Student: The target is a GCN5-related N-acetyltransferase from Cellulosilyticum, possibly just one domain, and the binder is a 94-residue minibinder.

Target: MFIRDIQAQDQAIYMQMSKDFYHSDATLFAMTDEQLQATLQKALQNSPFLRLVIIEEEQKTVGYGLLAFYWSNEAGGMVTQLEEFYVLPEYRGKQLGSQFLNWLIDSYSDQTARFRLEICSSNVGAKKLYEKYGFSTLDYIQMIKDMQ

Starting design: SEEEENDKVLSELMTKYSKKFDKLLKLAKSGQFDEFMKAFEKTRKEAVKDLIKLFAKYAENPKFIELLTQYATYFANELERAKEFAAKAYEKAQ

Modelled complex:
């Protein structure tokens, strides 16, 4: 596994993978190209708040990761949040999730106070994987207000 | 540089078609199926025309042709996704 920062030439494959990541019931929600391009532009401009990485196997793009960074008084420092982790269907079941988590922890362990992520409660397999790596559940209700 | 020019070509191509794909999705969501079909065919024909010109222009640059192929694949997949979404929305509206 080789992990690198996203570059402008990755735009088409990133757009495809990110739309696949966010696919659900097509009658309820769809990501726009404008939304995905905004995230890409922030990453290409080296925003301190996020990082987009391309995951490669044998010099082929097989996935991507999106990290977010913020300060938390409760955590006692910087939080590194795994926002998105996506692997192309043909590369799933090859332990790329574990390899990515090793890379994430190794890359940020000396500068982050907390790693954070979100999973669907029904995803028992992902929960077990993350617990193996020392993640535990936070007992908070998450609330949002969308600003249009 | 040649790399900067190539990046500009791909950026302009993506910007143009991203707007068109977002419009197709809006038309389908709002139930404007006749307008969707008109915009879909126009977008499809325009994408074929633009891609043929670019593949011909850059035919001797195999690295850039590989990138153009990724864009062509993305455009084809987005048109198919938009058509499937519109068909599903039309069926529910009956």
């Amino acid at each position: 596994m080789f992990i690198r920062d996203i570059q402008a030439q990755d735009q088409a494959i990133y757009m495809q993978m990110s739309k696949d990541f966010y696919h659900s019931d097509a009658t309820l929600f769809a990501m726009t190209d404008e939304q995905l391009q905004a995230t890409l532009q922030k990453a290409l401009q080296n925003s301190p708040f996020l990082r987009l990485v391309i995951i490669e196997e044998e010099q082929k793009t097989v996935g991507y990761g999106l990290l977010a960074f913020y300060w938390s008084n409760e955590a006692g420092g910087m939080v590194t949040q795994l926002e998105e982790f996506y692997v192309l269907p043909e590369y799933r079941g090859k332990q790329l999730g574990s390899q990515f988590l090793n890379w994430l922890i190794d890359s940020y362990s000396d500068q982050t106070a907390r790693f954070r992520l979100e999973i669907c409660s029904s995803n028992v397999g992902a929960k077990k994987l993350y617990e193996k790596y020392g993640f535990s559940t936070l007992d908070y209700i998450q609330m949002i207000k969308d600003m249009q | 540089s040649e790399e900067e020019e190539n990046d500009k070509v791909l950026s302009e191509l993506m910007t143009k078609y991203s707007k068109k794909f977002d419009k197709l999705l809006k038309l389908a969501k709002s139930g404007q199926f006749d307008e969707f079909m008109k915009a879909f065919e126009k977008t499809r024909k325009e994408a074929v025309k633009d891609l043929i010109k670019l593949f011909a222009k850059y035919a001797e640059n195999p690295k850039f042709i590989e990138l153009l192929t990724q864009y062509a694949t993305y455009f084809a997949n987005e048109l198919e996704r938009a058509k499937e979404f519109a068909a599903k929305a039309y069926e529910k509206a009956q």

How does the binder sit?

Tutor: All structures and outcomes here are computed, not measured. The binder's first and third helices lie against a mostly helical patch. From the first, Met14, Ser18 and Asp22 reach target Gln11, Ala12, Thr32 to Glu34 and Gln37. From the third, Leu67, Tyr71, Tyr74, Asn77 and Glu78 meet target Gln9 to Lys19, and Asp33. Each trial edits the best design so far, the template.

Student: The first trial combines Ser18Lys, Asp22His and Tyr71Glu. Ser18 hydrogen-bonds to target Asp33 and Gln37, Asp22 to the backbone of Asp33 and Glu34, and Tyr71 rests on target Ala12. Is this neutral for binding?

Tutor: No, it's predicted to be very detrimental. No reliable pose emerges. Three contacts change together, so none can be singled out.

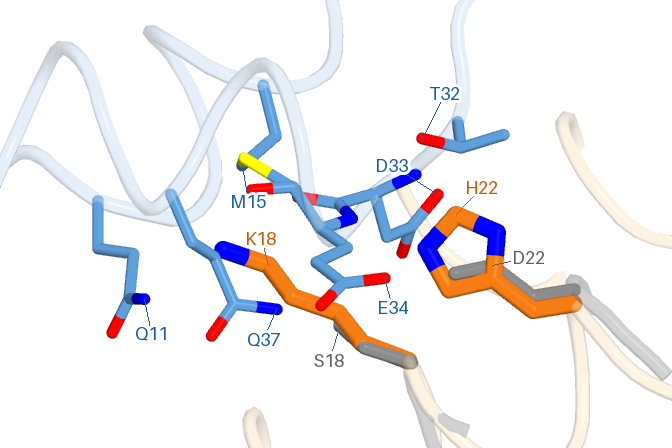
Ser18Lys and Asp22His overlaid on the earlier pose near target Asp33, Glu34 and Gln37, with old side chains gray, new ones orange and target residues blue. Each close-up shows one of several predicted models, with close polar atoms joined by dashes; the text counts only contacts that most of the models share.

Student: Asp22 also touches target Thr32 and sits near the negative charges of Asp33 and Glu34. Is Asp22Glu alone an improvement?

Tutor: Yes, a predicted improvement, and it becomes the template. Glu22 loses the backbone bonds but escapes Asp33's charge, while binder Leu10 and Gln70 gain target Gln9 and Ile13. Which matters is unclear.

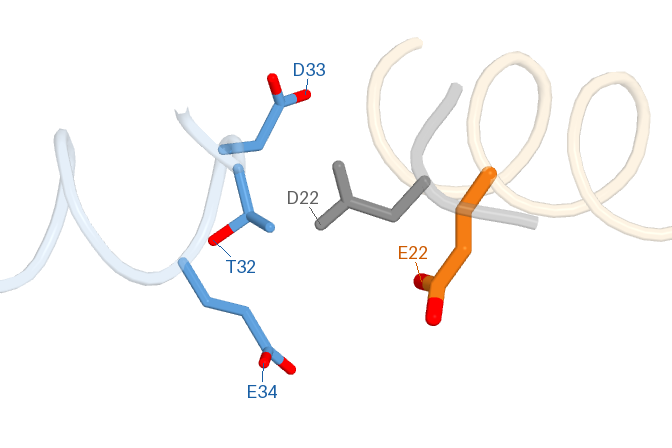
Asp22Glu beside target Thr32, Asp33 and Glu34.

Student: In this template, Arg81 lies against target Lys19 and Phe29 and bonds to Leu28's backbone. Binder Gln32 and Lys63 make no lasting contact. What's the likely effect of Gln32Lys, Lys63Thr and Arg81Trp?

Tutor: Likely a large loss, with no dependable pose. Only Arg81 has contacts to lose, but the other edits could contribute.

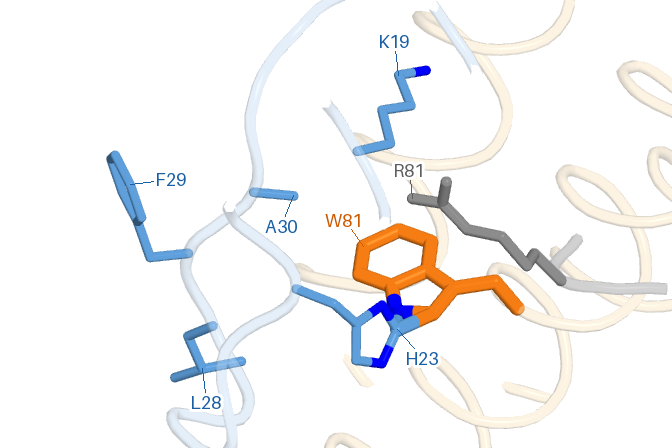
Arg81Trp near target Lys19, Leu28 and Phe29.

Student: Are Met14Ile, Ser18Arg and Tyr71Asn together neutral? Met14 covers target Gln11, Ala12 and Met15, Ser18 bonds to Asp33, and Tyr71 touches Ala12.

Tutor: No, they're predicted to be strongly detrimental, leaving the placement uncertain. Arginine might seem suited to Asp33, but it may not fit a serine's space, and the other edits may weaken packing.

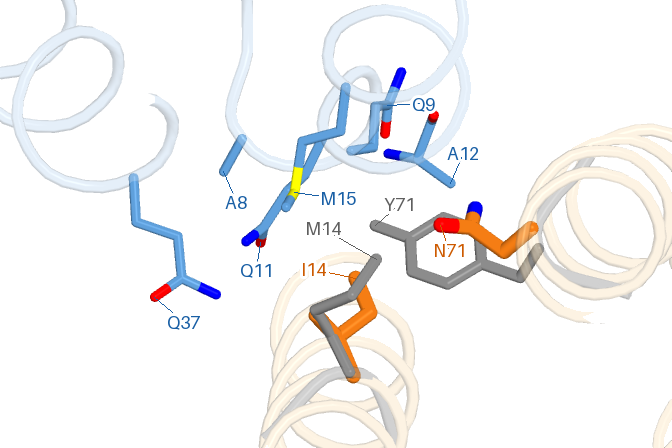
Met14Ile and Tyr71Asn overlaid on the earlier pose near target Gln11, Ala12 and Met15.

Student: Leu67 leans on target Gln9, next to Tyr71 on Ala12. Do Leu67Glu and Tyr71Met improve on the template?

Tutor: No, they're a big predicted step backward, without a credible pose. Burying a charge or losing the ring could each be costly.

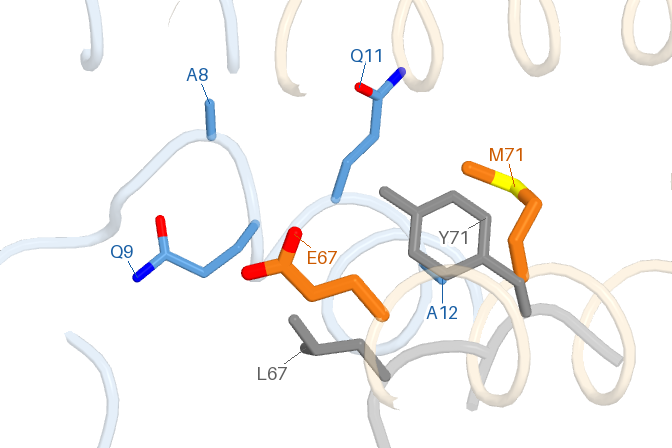
Leu67Glu and Tyr71Met near target Gln9 and Ala12.

Student: What's the likely effect of Arg81Trp alone, replacing the arginine that meets target Lys19, Leu28 and Phe29?

Tutor: Likely a loss. Tryptophan touches target Ala26 instead, and binder Phe85 leaves target Phe29. In this setting, the new packing apparently doesn't repay the lost contacts.

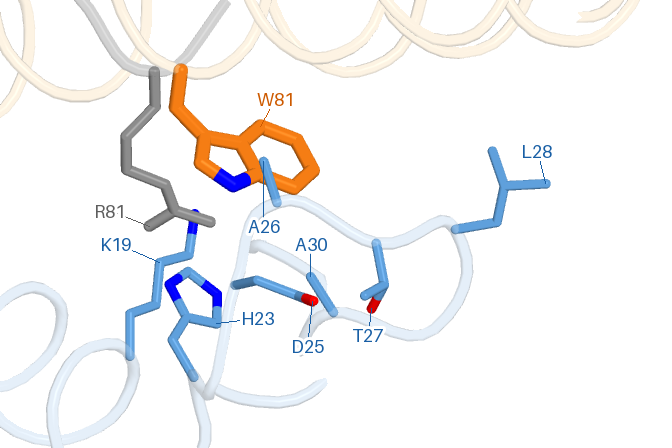
Arg81Trp near target Lys19, Ala26 and Leu28.

Student: Now Arg81Trp comes with Ser11Asp and Glu22Asp. Ser11 has no regular contact, and Glu22 sits near target Glu34. Is that neutral?

Tutor: No, it's predicted to be beneficial, and all three enter the template. Asp22 regains its backbone bonds, Trp81 settles on target His23 and Ala30, and binder Phe21, Leu25 and Phe85 gain target Asp33, Ala30 and Leu28. Asp11 makes no stable contact. Both Asp22 and Trp81 fared worse in single comparisons, so their value seems to depend on context.

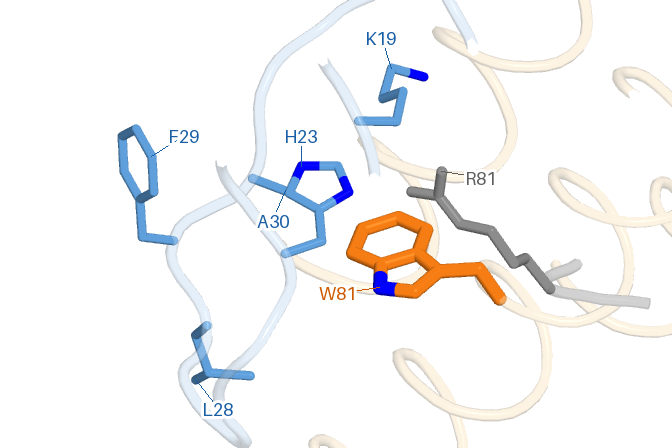
Arg81Trp near target His23 and Ala30.

Student: Ser18 bonds to target Asp33, and Glu78 forms a salt bridge with target Lys19. Are Ser18Gln and Glu78Trp an improvement?

Tutor: No, a major step backward in the prediction. Gln18 bonds to target Gln37 instead, and Trp78 touches target Phe29. The salt bridge goes, along with some first-helix packing, suggesting that bulk poorly replaces these polar pairings.

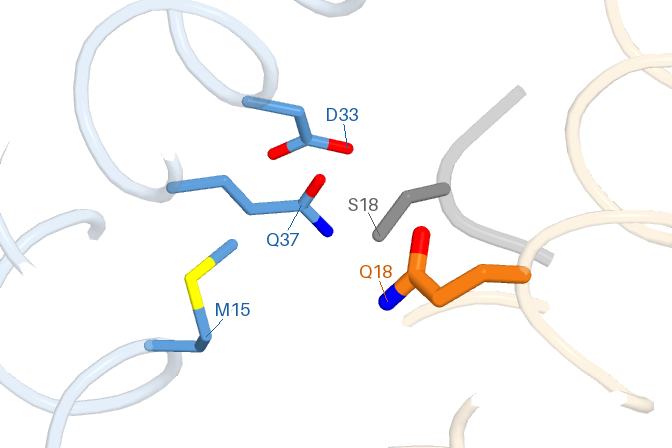
Ser18Gln near target Met15, Asp33 and Gln37.

Student: What's the likely effect of Thr73Tyr, Asn77Gln and Glu78Leu? Thr73 grazes target Gln16, Asn77 hydrogen-bonds to it, and Glu78 pairs with Lys19.

Tutor: Likely a large loss, and no pose is trustworthy. Leucine cannot form the salt bridge, and the larger neighbors may crowd Gln16.

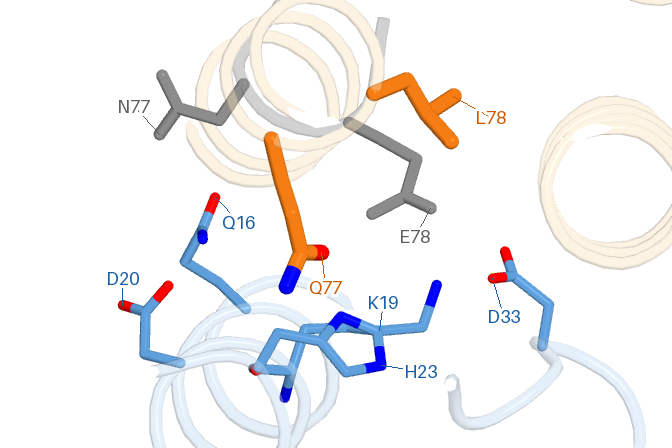
Asn77Gln and Glu78Leu overlaid on the earlier pose near target Gln16 and Lys19.

Student: Tyr74 lies on target Met15 and Gln16 and bonds to Lys19 and Asp33. Is Tyr74Arg neutral when combined with Asn77Tyr and Glu78Leu, which replace partners of Gln16 and Lys19?

Tutor: No, the set is predicted to be highly detrimental, with no convincing placement. It probably dismantles the polar network, and puts a positive charge near Lys19.

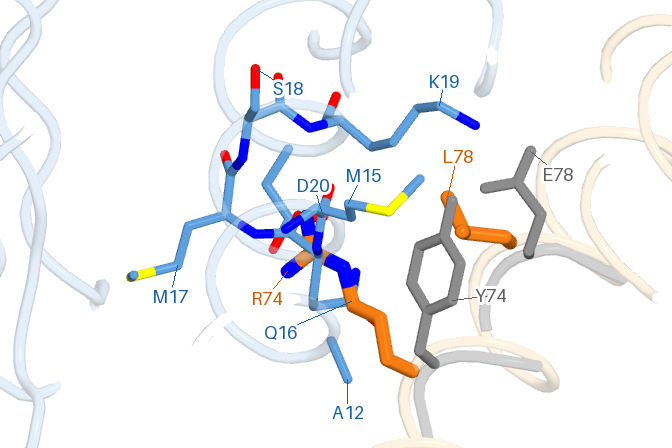
Tyr74Arg and Glu78Leu overlaid on the earlier pose near target Met15, Gln16 and Lys19.

Student: Is Tyr74Phe an improvement? It removes just the hydroxyl from that same tyrosine.

Tutor: No, it's a predicted step backward. The ring still covers target Met15 and Gln16, but the bonds to Lys19 and Asp33 vanish, which suggests the hydroxyl itself matters.

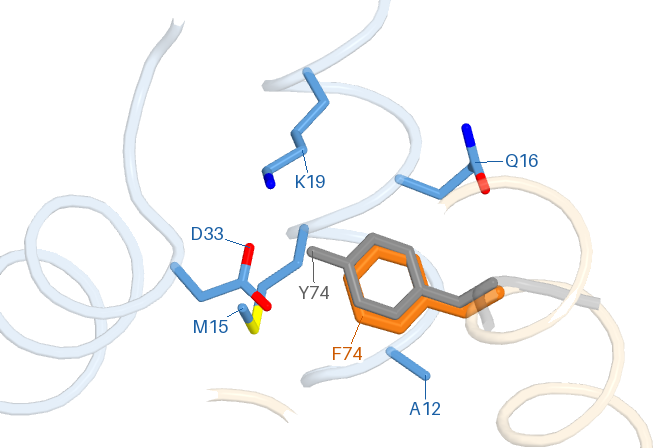
Tyr74Phe near target Met15, Gln16, Lys19 and Asp33.

Student: Lys53, in the second helix, has no persistent target contact, and Ala89 brushes target Leu28. What's the likely effect of Lys53Ala and Ala89Arg?

Tutor: Likely a gain, and both are kept. Arg89 packs against Leu28, perhaps helped by its long carbon chain. Binder Ser18 and Tyr71 also gain bonds to target Gln37 and Gln11. Ala53 stays out of contact, though an indirect contribution is possible.

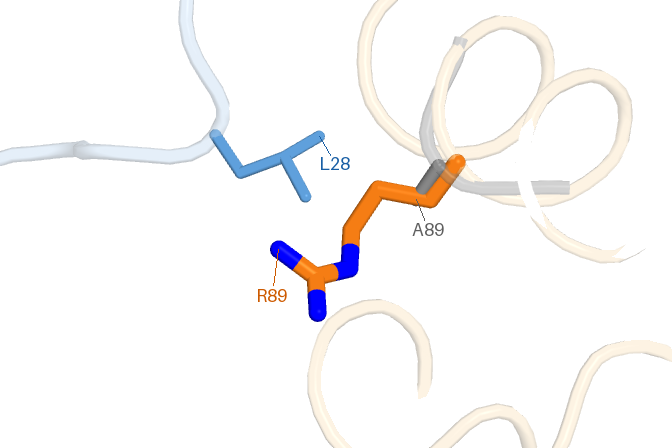
Ala89Arg beside target Leu28.

Student: Are Asp7Ile, Met37Glu and Leu67Ile neutral? Of these binder residues, only Leu67 holds a contact, with target Gln9.

Tutor: No, they're predicted to be detrimental. Ile67 only skims Gln9, Ile7 grazes target Ala8, Glu37 stays clear, and Tyr71 loses its Gln11 bond. Isoleucine's branching may fit position 67 less well.

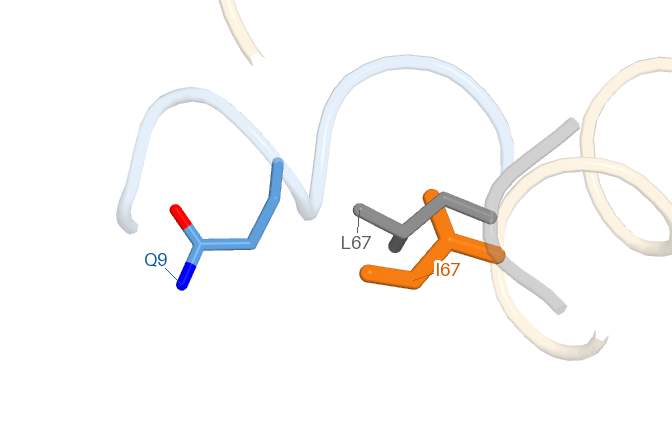
Leu67Ile beside target Gln9.

Student: Lys29 just brushes target Ala30. Is Lys29Glu an improvement?

Tutor: No, it's predicted to be on par, so the template stands. Glu29 is equally marginal, which may be why charge matters little here. Arg89 loses target Leu28 without evident cost.

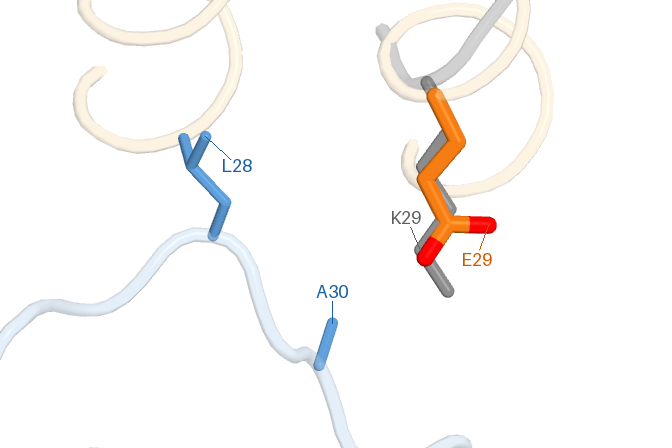
Lys29Glu near target Leu28 and Ala30.

Student: What's the likely effect of Asp7Ile, Lys42Asp and Ala82Leu? None of the old residues keeps contact with the target.

Tutor: Likely a gain, and all three are kept. Ile7 packs on target Gln9 and binder Asp11 bonds to target Gln11, although the packing on target Leu28 disappears. Asp42 and Leu82 stay out of contact. Firmer contact around Gln9 may help, but Ile7 also appeared in a losing set, so it can't take the credit alone.

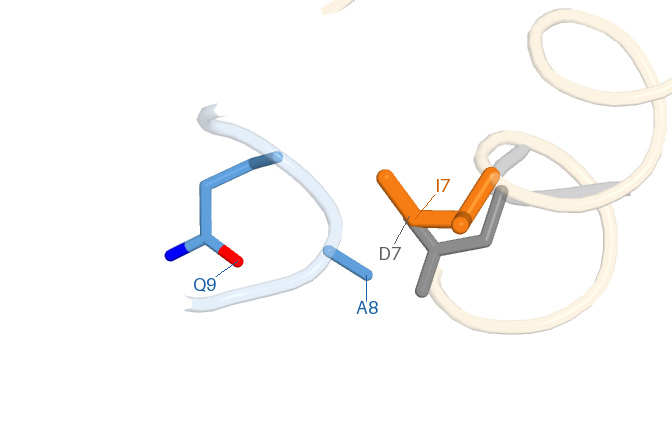
Asp7Ile beside target Ala8 and Gln9.

Student: Which design is best overall?

Tutor: This last one, predicted to bind far better than the start, with a confidently modelled interface. It carries Asp7Ile, Ser11Asp, Lys42Asp, Lys53Ala, Arg81Trp, Ala82Leu and Ala89Arg.

Final design: SEEEENIKVLDELMTKYSKKFDKLLKLAKSGQFDEFMKAFEDTRKEAVKDLIALFAKYAENPKFIELLTQYATYFANELEWLKEFAAKRYEKAQ

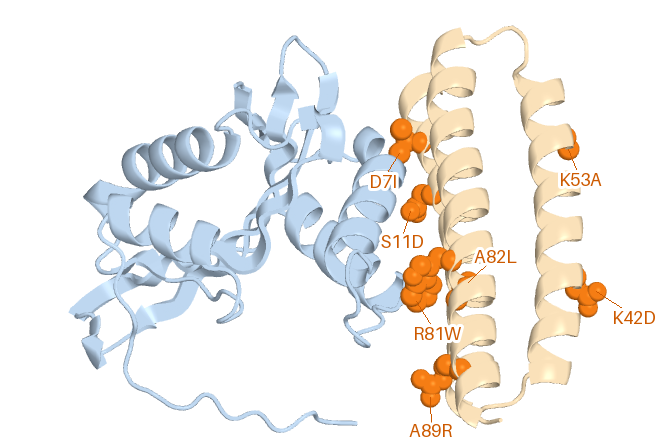
The final complex, with the target pale blue, the binder pale orange and changed side chains as orange spheres.

Student: So what does this target want?

Tutor: The predictions favor a polar center flanked by packing. Binder Tyr74, hydroxyl included, links target Lys19 and Asp33, and has the clearest support. Around it, they favor acidic Glu78 for target Lys19, Asn77's amide for Gln16 and small, polar Ser18 for Asp33 and Gln37. An acid at binder position 22 is tolerated despite the nearby negative charges.

On one flank, they favor binder Ile7, Met14, Leu67 and Tyr71 packing over target Gln9 to Met15, with Asp11 bonding to Gln11. On the other, binder Leu25 and Trp81 cover target Ala30, though tryptophan's value depends on context.

They disfavor bulk at binder position 18, hydrophobic replacements for Glu78 and substitutions for Leu67 or Tyr71, with the caution that those edits were only tried in combinations.